Mutants of a minibinder against a Streptomyces family I36 peptidase inhibitor

Target, a family I36 peptidase inhibitor from Streptomyces: MKFTKSTKPGKPGTGKARLRPLAAALLTLSATAALTATGAGTAAADVNQCPPGEFCLWEHSSFTGRFAYSSEPQANVGDHMNDRLTSYWNRTNNWISLYDDSNFSGCLISISPGSRISAIPSWANDLTTSFRPGNFCRWTG

Starting binder: DEEIIMIQYRKNALLIVLTKGREIYVDFLKGIVEKIKPDGTIKLFSLNSSDLGLTEKQEEIIKEYKKKYILKQQ

Predicted structure:
Amino acid sequence: MKFTKSTKPGKPGTGKARLRPLAAALLTLSATAALTATGAGTAAADVNQCPPGEFCLWEHSSFTGRFAYSSEPQANVGDHMNDRLTSYWNRTNNWISLYDDSNFSGCLISISPGSRISAIPSWANDLTTSFRPGNFCRWTG
Amino acid sequence: DEEIIMIQYRKNALLIVLTKGREIYVDFLKGIVEKIKPDGTIKLFSLNSSDLGLTEKQEEIIKEYKKKYILKQQ
Repeated sequence: MKFTKSTKPGKPGTGKARLRPLAAALLTLSATAALTATGAGTAAADVNQCPPGEFCLWEHSSFTGRFAYSSEPQANVGDHMNDRLTSYWNRTNNWISLYDDSNFSGCLISISPGSRISAIPSWANDLTTSFRPGNFCRWTG
Repeated sequence: DEEIIMIQYRKNALLIVLTKGREIYVDFLKGIVEKIKPDGTIKLFSLNSSDLGLTEKQEEIIKEYKKKYILKQQ
């Protein structure tokens, strides 16, 4: 069983070196906002930075790198997290389904309530573009 | 809440830089709001969320630029 195009593991590159509009935006006004270009200074990984009741995503394995969270469905995780999810913690009471494409298209995996993983399987790694509550991607992880 | 230090206006996006190192990034094309802490932590919202937790001033800035952006597209 395989997803369509969106199910293929190993999207070219890791995605984290790709051009980011927000990071590139520093070129337009970067000298003015001294506290806004902090990617390199991201706090050391602490799985407890994930608030209760949230779905949490990390850019790198073992809950390190850029960190984001959400209490709502995200039809797009944005340029900062797109194709970067490597570790997660589902601190919600709901299943969370991850998708390769925006708008909940291209099922990758469904994550049971409370579960976390230090490294998502390689075939699903660095592919997530959207997610929502629900157990919609119930084949093997 | 926090005062606005700077606003970057972009073709499909808006960045609001606040005191104390916080930022609000709005992507109008993807319909996303990111509330960004000084340590780089991102809280993700849909632009249509009823609970963005923004100040009236912040909401007004986003609303006015969204209106201008749509009119410019016509």

All structures and outcomes here are computed predictions, untested by experiment.

1. The starting binder is the first incumbent, the design to beat. Its Ile42 pairs backbones with target Phe67 and Tyr69 and packs against Arg66, Ala68 and His80, while its Lys43 rests on Tyr69. Is p.Ile42Glu with p.Lys43Tyr worth making? Result: Probably not; predicted binding falls steeply, so neither mutation is kept. No reliable pose emerges. Burying a charge at position 42 may be costly, though either mutation could be responsible.

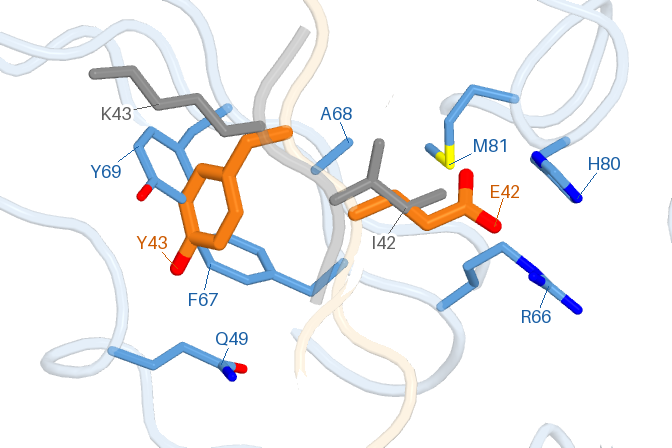
p.Ile42Glu and p.Lys43Tyr on the incumbent's pose, old side chains gray and new orange, with target residues including Phe67, Tyr69 and His80 blue. Throughout, dashed lines are the polar contacts of just the one model drawn; a bond that most other predictions lack is treated as absent in the text.

2. Binder Tyr25 lies against target His80, and binder Phe45 grazes target Glu72 and Gln74. Do p.Tyr25Gln and p.Phe45Asn strengthen or weaken the complex? Result: They weaken it in the model and are dropped. The binder cannot be placed confidently, perhaps because the lost rings supported its sheet or the interface.

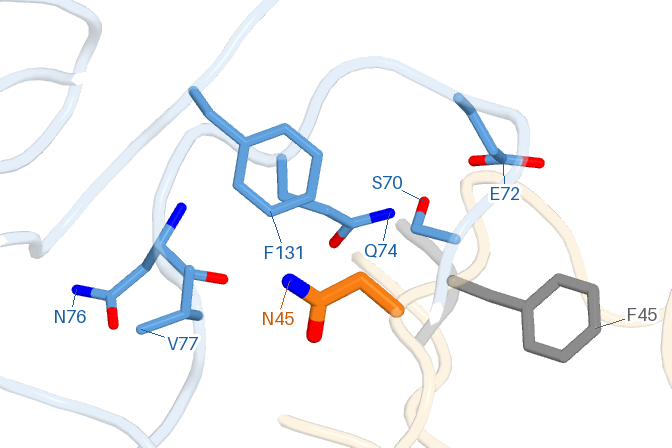
p.Phe45Asn on the incumbent's pose, with target Glu72 and Gln74.

3. Binder Ala13 has no consistent target contact. Is p.Ala13Lys neutral for binding? Result: Yes, it is predicted to be about neutral, and the incumbent stays. The pose shifts and the lysine forms a salt bridge with target Asp79, which may only repay the cost of shedding water.

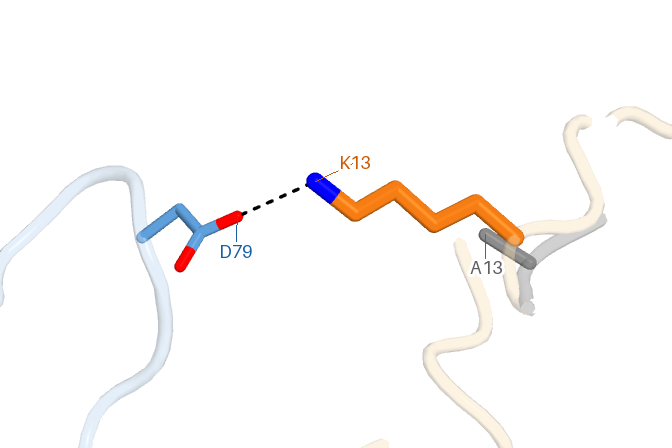
p.Ala13Lys with target Asp79, the incumbent overlaid on the new pose.

4. Binder Asp39 brushes target Ala43, and binder Ile42 sits against target Arg66, Ala68 and His80. With p.Asp39Tyr and p.Ile42Leu, would the binder hold on more firmly? Result: No, far less firmly by prediction, and both are discarded. No dependable pose is found. The paired strand may prefer β-branched isoleucine, but that change is not isolated.

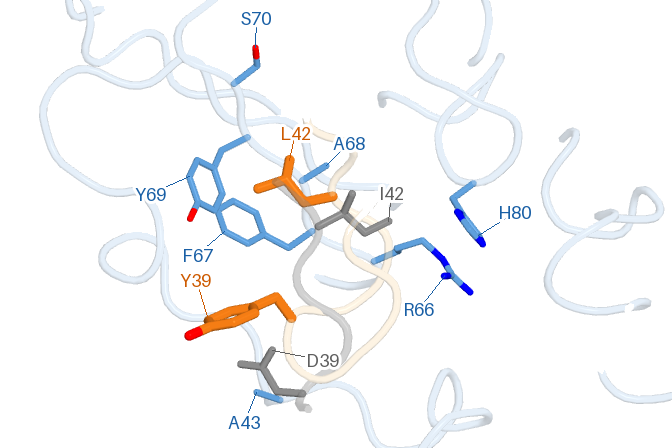
p.Asp39Tyr and p.Ile42Leu on the incumbent's pose, with target Ala43, Ala68 and His80.

5. Binder Glu34 hydrogen-bonds to target His80, and binder Thr41 lies against target Phe67 and Tyr69. Do p.Glu34Leu and p.Thr41Tyr damage binding? Result: They do; modelled binding suffers badly, and the incumbent stands. Placement becomes uncertain. Leucine cannot make that hydrogen bond, and tyrosine may crowd the target's rings.

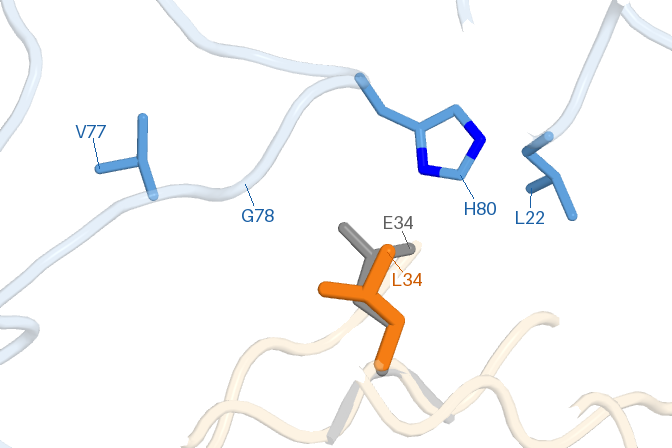
p.Glu34Leu on the incumbent's pose, with target Gly78 and His80.

6. Binder Ile32 packs against target Asn76, while binder Pro38, in a loop, has no lasting contact. Is p.Ile32Ser with p.Pro38Arg worth it? Result: Not for binding; little change is expected, and neither is kept. Binder Ser32 only skims the target and Arg38 stays free. In the shifted pose, binder Tyr25 reaches target Asp79 and binder Lys30 reaches target Gly78, possibly offsetting lost packing.

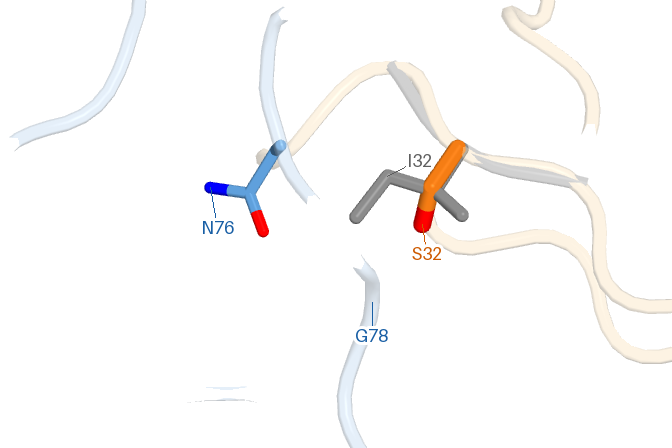
p.Ile32Ser with target Asn76 and Gly78, the incumbent overlaid on the new pose.

7. Binder strand residues Val17 and Gly21 make no stable target contact. Do p.Val17Phe and p.Gly21Ile strengthen or weaken the complex? Result: They greatly weaken the predicted complex and are dropped. No trustworthy pose remains. Contacts do not explain this; added bulk may disturb the binder's fold.

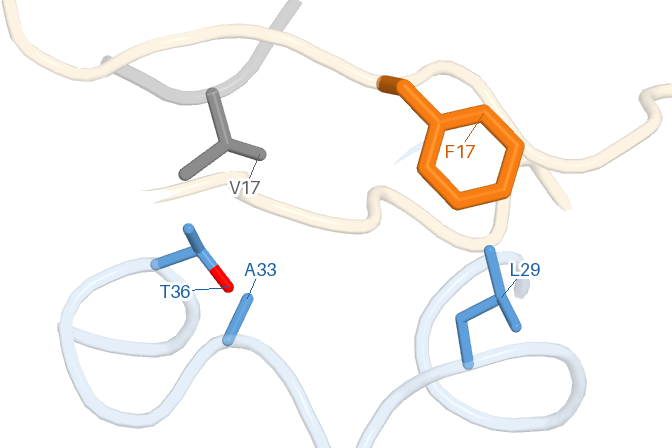
p.Val17Phe on the incumbent's pose, with target Leu29, Ala33 and Thr36.

8. Binder Tyr25 and Ile32 rest on target His80 and Asn76, respectively. Is p.Tyr25Asp with p.Ile32Asn neutral? Result: No, it is predicted to be beneficial, and this mutant becomes the incumbent. Both new residues touch the target only lightly, but binder Leu44 gains packing against target Ser70 and Phe131. Better seating of that leucine may explain the gain.

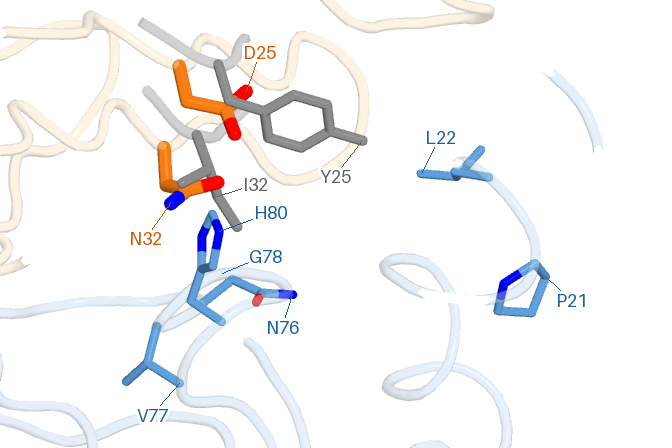
p.Tyr25Asp and p.Ile32Asn with target Asn76, Gly78 and His80.

9. Binder Lys43 now forms a salt bridge with target Glu54, hydrogen-bonds to Ser71 and lies on Tyr69; binder Glu23 has no regular target partner. Would p.Glu23Lys and p.Lys43Leu give a firmer hold? Result: No, a looser one is predicted, and neither is kept. Binder Lys23 stays free, and Leu43 retains only the packing, so the lost polar bonds are a likely cause.

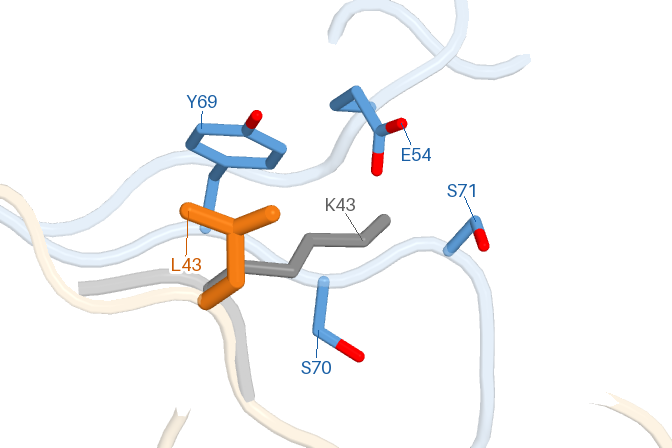
p.Lys43Leu with target Glu54, Tyr69 and Ser71.

10. Binder Leu44 nestles among target Ala68, Ser70, Gln74, Val77 and Phe131, and binder Asp51 sits near the like-charged target Glu72. Do p.Leu44Phe and p.Asp51Ser damage binding? Result: They do; computed binding suffers, and both are discarded. Serine removes the repulsion, and phenylalanine also reaches target Leu57 and Met81, but the backbone hydrogen bond to Gln74 disappears. The ring may be too large to seat the strand well.

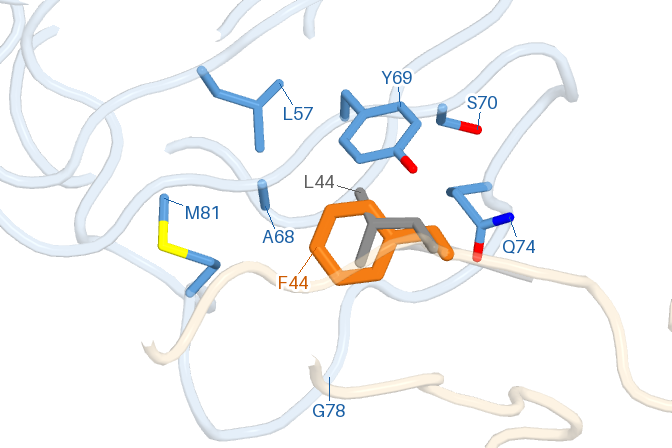
p.Leu44Phe with target Leu57, Gln74 and Met81.

11. Binder Glu34 bonds with target His80, and binder Lys43 with target Glu54 and Ser71. Is p.Glu34Asn with p.Lys43Arg worthwhile? Result: Probably not; binding is predicted to fall, and the incumbent stays. Both positions keep their packing but lose their polar bonds. Gains elsewhere, including a hydrogen bond from binder Asp25 to target His80, apparently fail to compensate.

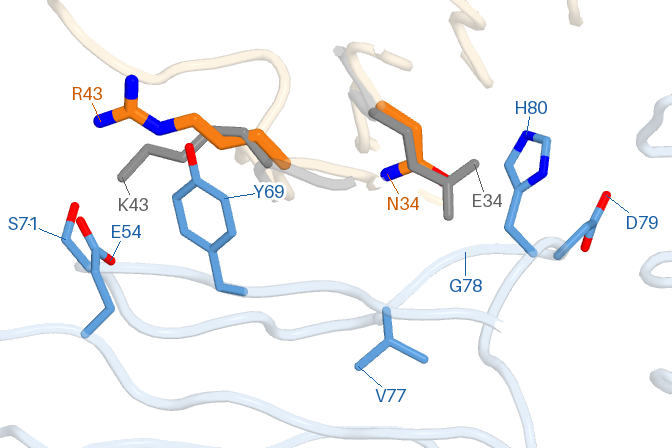
p.Glu34Asn and p.Lys43Arg with target Glu54, Tyr69, Ser71 and His80.

12. Binder Ala13 lacks a steady target partner, and binder Asp25 just reaches target His80. Do p.Ala13Lys and p.Asp25Tyr strengthen or weaken the complex? Result: They strengthen it in the model, giving a new incumbent. The pose shifts, the lysine forms a salt bridge with target Asp79, and the tyrosine hydrogen-bonds to Asp79 while packing against it and His80. These contacts may reinforce each other. This binder differs from mutant 3 only by Asn32, suggesting that the asparagine also contributes.

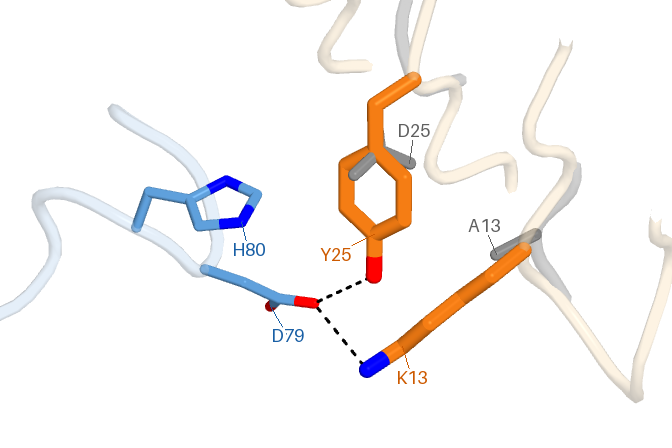
p.Ala13Lys and p.Asp25Tyr with target Asp79 and His80.

13. Binder Glu34 hydrogen-bonds to target His80, and binder Leu44 fills the pocket by target Val77 and Phe131. Is p.Glu34Leu with p.Leu44Tyr neutral? Result: No, it is predicted to be highly detrimental, and is dropped. The tyrosine bonds to the backbone of target Val77 but loses Phe131, and the shifted pose lacks the hydrogen bonds to target Gln74, Asp79 and His80. An oversized ring and a missing polar anchor may both contribute.

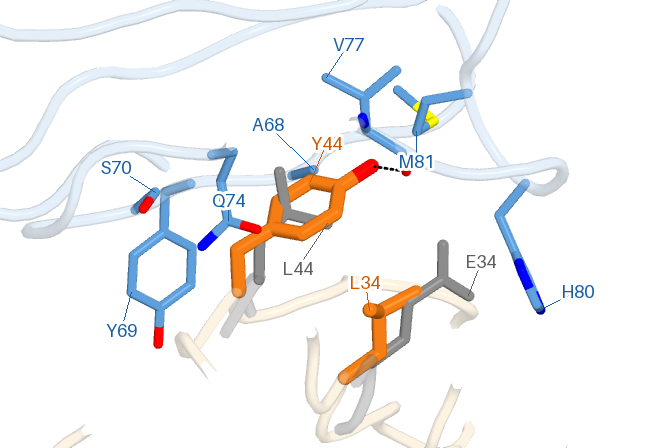
p.Glu34Leu and p.Leu44Tyr with target Gln74, Val77 and His80.

14. Binder Met6, on the first strand, has no persistent target contact. With p.Met6Lys, would the binder hold on more firmly? Result: Yes, far more firmly by prediction, and this mutant becomes the incumbent. The pose shifts, but the lysine makes no persistent contact either, so direct contacts do not explain the gain. An effect on the binder's fold or overall charge is possible.

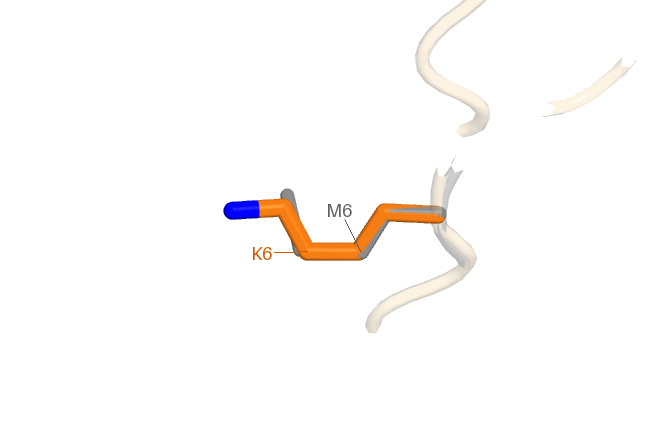
p.Met6Lys, with no target residue close enough to draw.

15. Binder Lys30 lies on target Asn76 and pairs with the charge of Asp79; binder Asn32 now hydrogen-bonds to the backbone of target Asn76 and touches Gly78. Do p.Lys30Asn and p.Asn32Leu damage binding? Result: They do; predicted binding suffers, and neither is kept. Both positions still pack, but the salt bridge and hydrogen bond vanish, suggesting that this target loop rewards polar bonding.

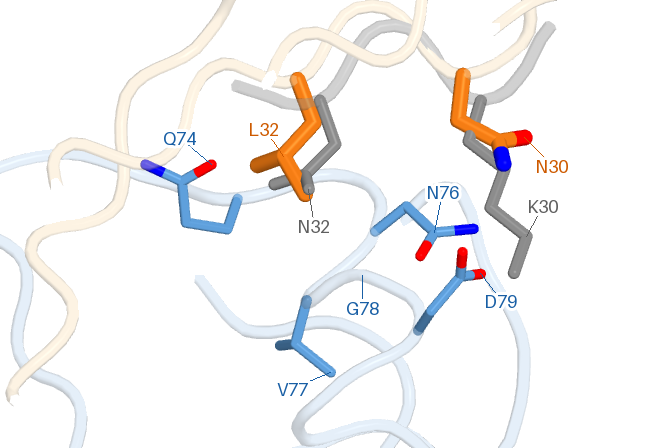
p.Lys30Asn and p.Asn32Leu with target Asn76, Gly78 and Asp79.

16. Binder Tyr25 engages target Asp79 and His80, and binder Thr41 meets target Phe67 and Tyr69. Is p.Tyr25Thr with p.Thr41Val worth making? Result: Probably not; a large fall in binding is predicted, and the incumbent stands. The pose is unresolved. Threonine is probably too short to replace the tyrosine's contacts, and valine removes a hydroxyl; either could matter.

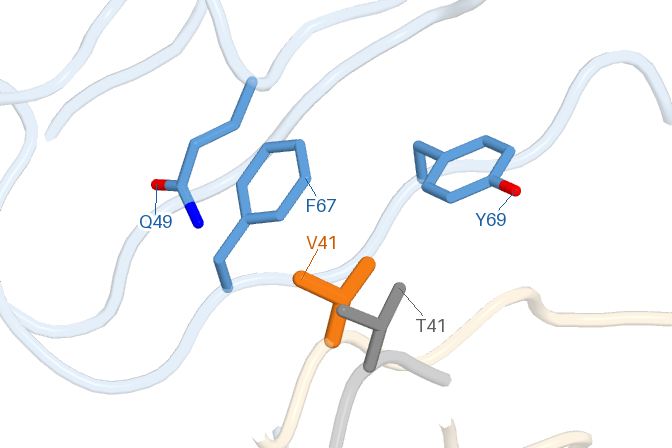
p.Thr41Val on the incumbent's pose, with target Gln49, Phe67 and Tyr69.

17. Binder Asn32 bonds to the backbone of target Asn76, and binder Ile42 contacts target Arg66, Ala68 and His80. Do p.Asn32Thr and p.Ile42Met strengthen or weaken the complex? Result: They weaken the modelled complex and are discarded. Threonine packs without the hydrogen bond. Methionine preserves strand pairing but trades target Arg66 for Met81, while binder Leu44 loses target Phe131, suggesting a poorer fit.

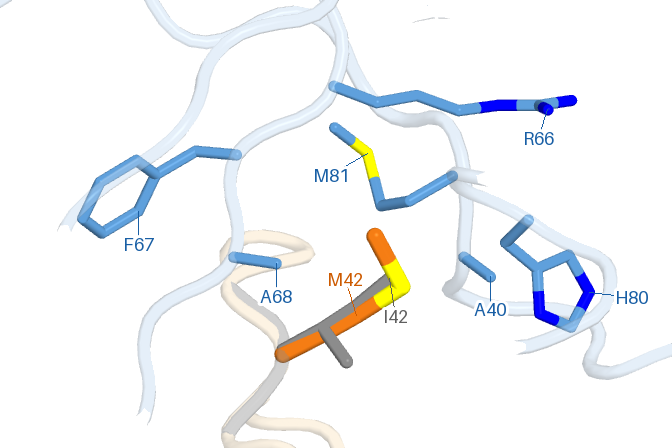
p.Ile42Met with target Arg66, His80 and Met81, the incumbent overlaid on the new pose.

18. Binder Glu34 bonds to target His80, and binder Thr41 rests on target Phe67 and Tyr69. Is p.Glu34Thr with p.Thr41Leu neutral? Result: No, it is predicted to be very detrimental, and is dropped. No credible pose results. As in mutant 5, at least one of these polar residues seems important.

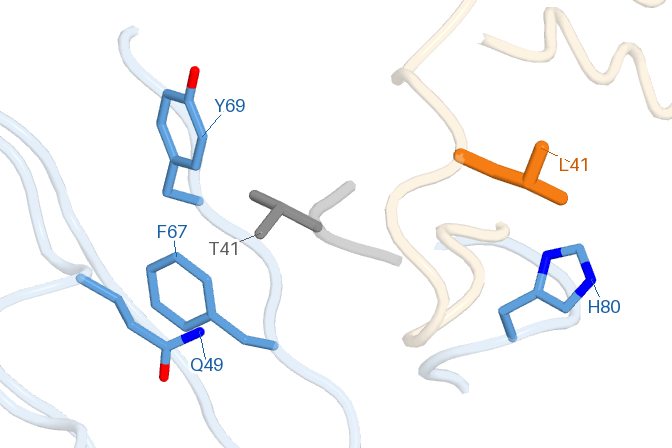
p.Thr41Leu on the incumbent's pose, with target Phe67 and Tyr69.

19. Binder Asp27 lies near the like-charged target Asp79, and binder Leu44 occupies the target's Val77 and Phe131 pocket. Do p.Asp27Asn and p.Leu44Gly damage binding? Result: They do; computed binding suffers severely, and the incumbent remains. In a different pose, the asparagine hydrogen-bonds to target Asp126 and the glycine has no stable contact. Emptying the pocket and loosening the strand probably outweigh any relief of repulsion.

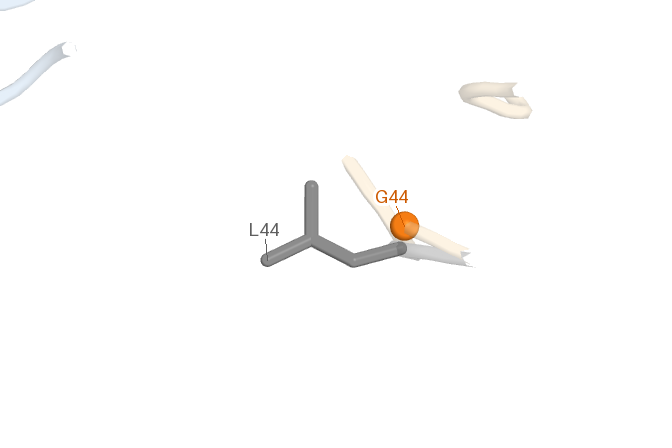
p.Leu44Gly, the incumbent overlaid on the new pose, with no target residue close enough to draw.

The best design is mutant 14, predicted to bind far better than the start. It carries p.Met6Lys, p.Ala13Lys and p.Ile32Asn, with tyrosine restored at position 25.

Final binder: DEEIIKIQYRKNKLLIVLTKGREIYVDFLKGNVEKIKPDGTIKLFSLNSSDLGLTEKQEEIIKEYKKKYILKQQ

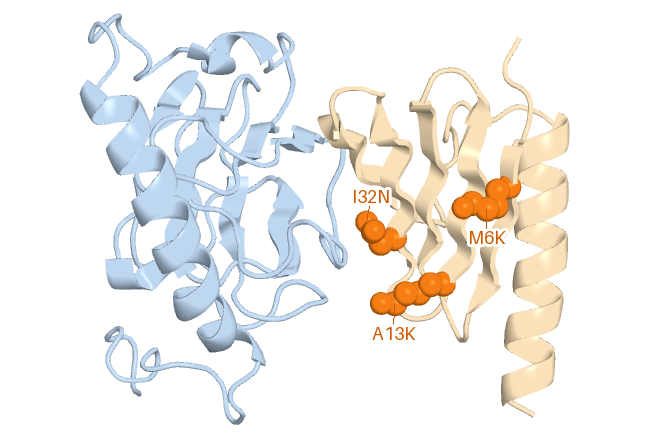
The final complex, target pale blue and binder pale orange, with side chains that differ from the start as orange spheres.

The predictions favor a binder strand that pairs its backbone with target Phe67 and Tyr69. On that strand they prefer medium aliphatic side chains at two positions: Ile42 against target Ala68 and His80, and Leu44 in the pocket by target Val77 and Phe131. Binder Thr41 and Lys43 lie against target Tyr69.

Along the target loop from Asn76 to His80, they favor polar partners: binder Asn32 for the backbone of target Asn76, binder Lys13, Tyr25 and Lys30 around target Asp79, and binder Glu34 for target His80. Away from the contacts, lysine is preferred to methionine at binder position 6.

They disfavor rings or glycine at binder position 44, replacing Ile42, losing the polar groups at 30, 34, 41 and 43, and adding bulk at 17 and 21. These cautions all come from paired mutations, so each position's share remains uncertain.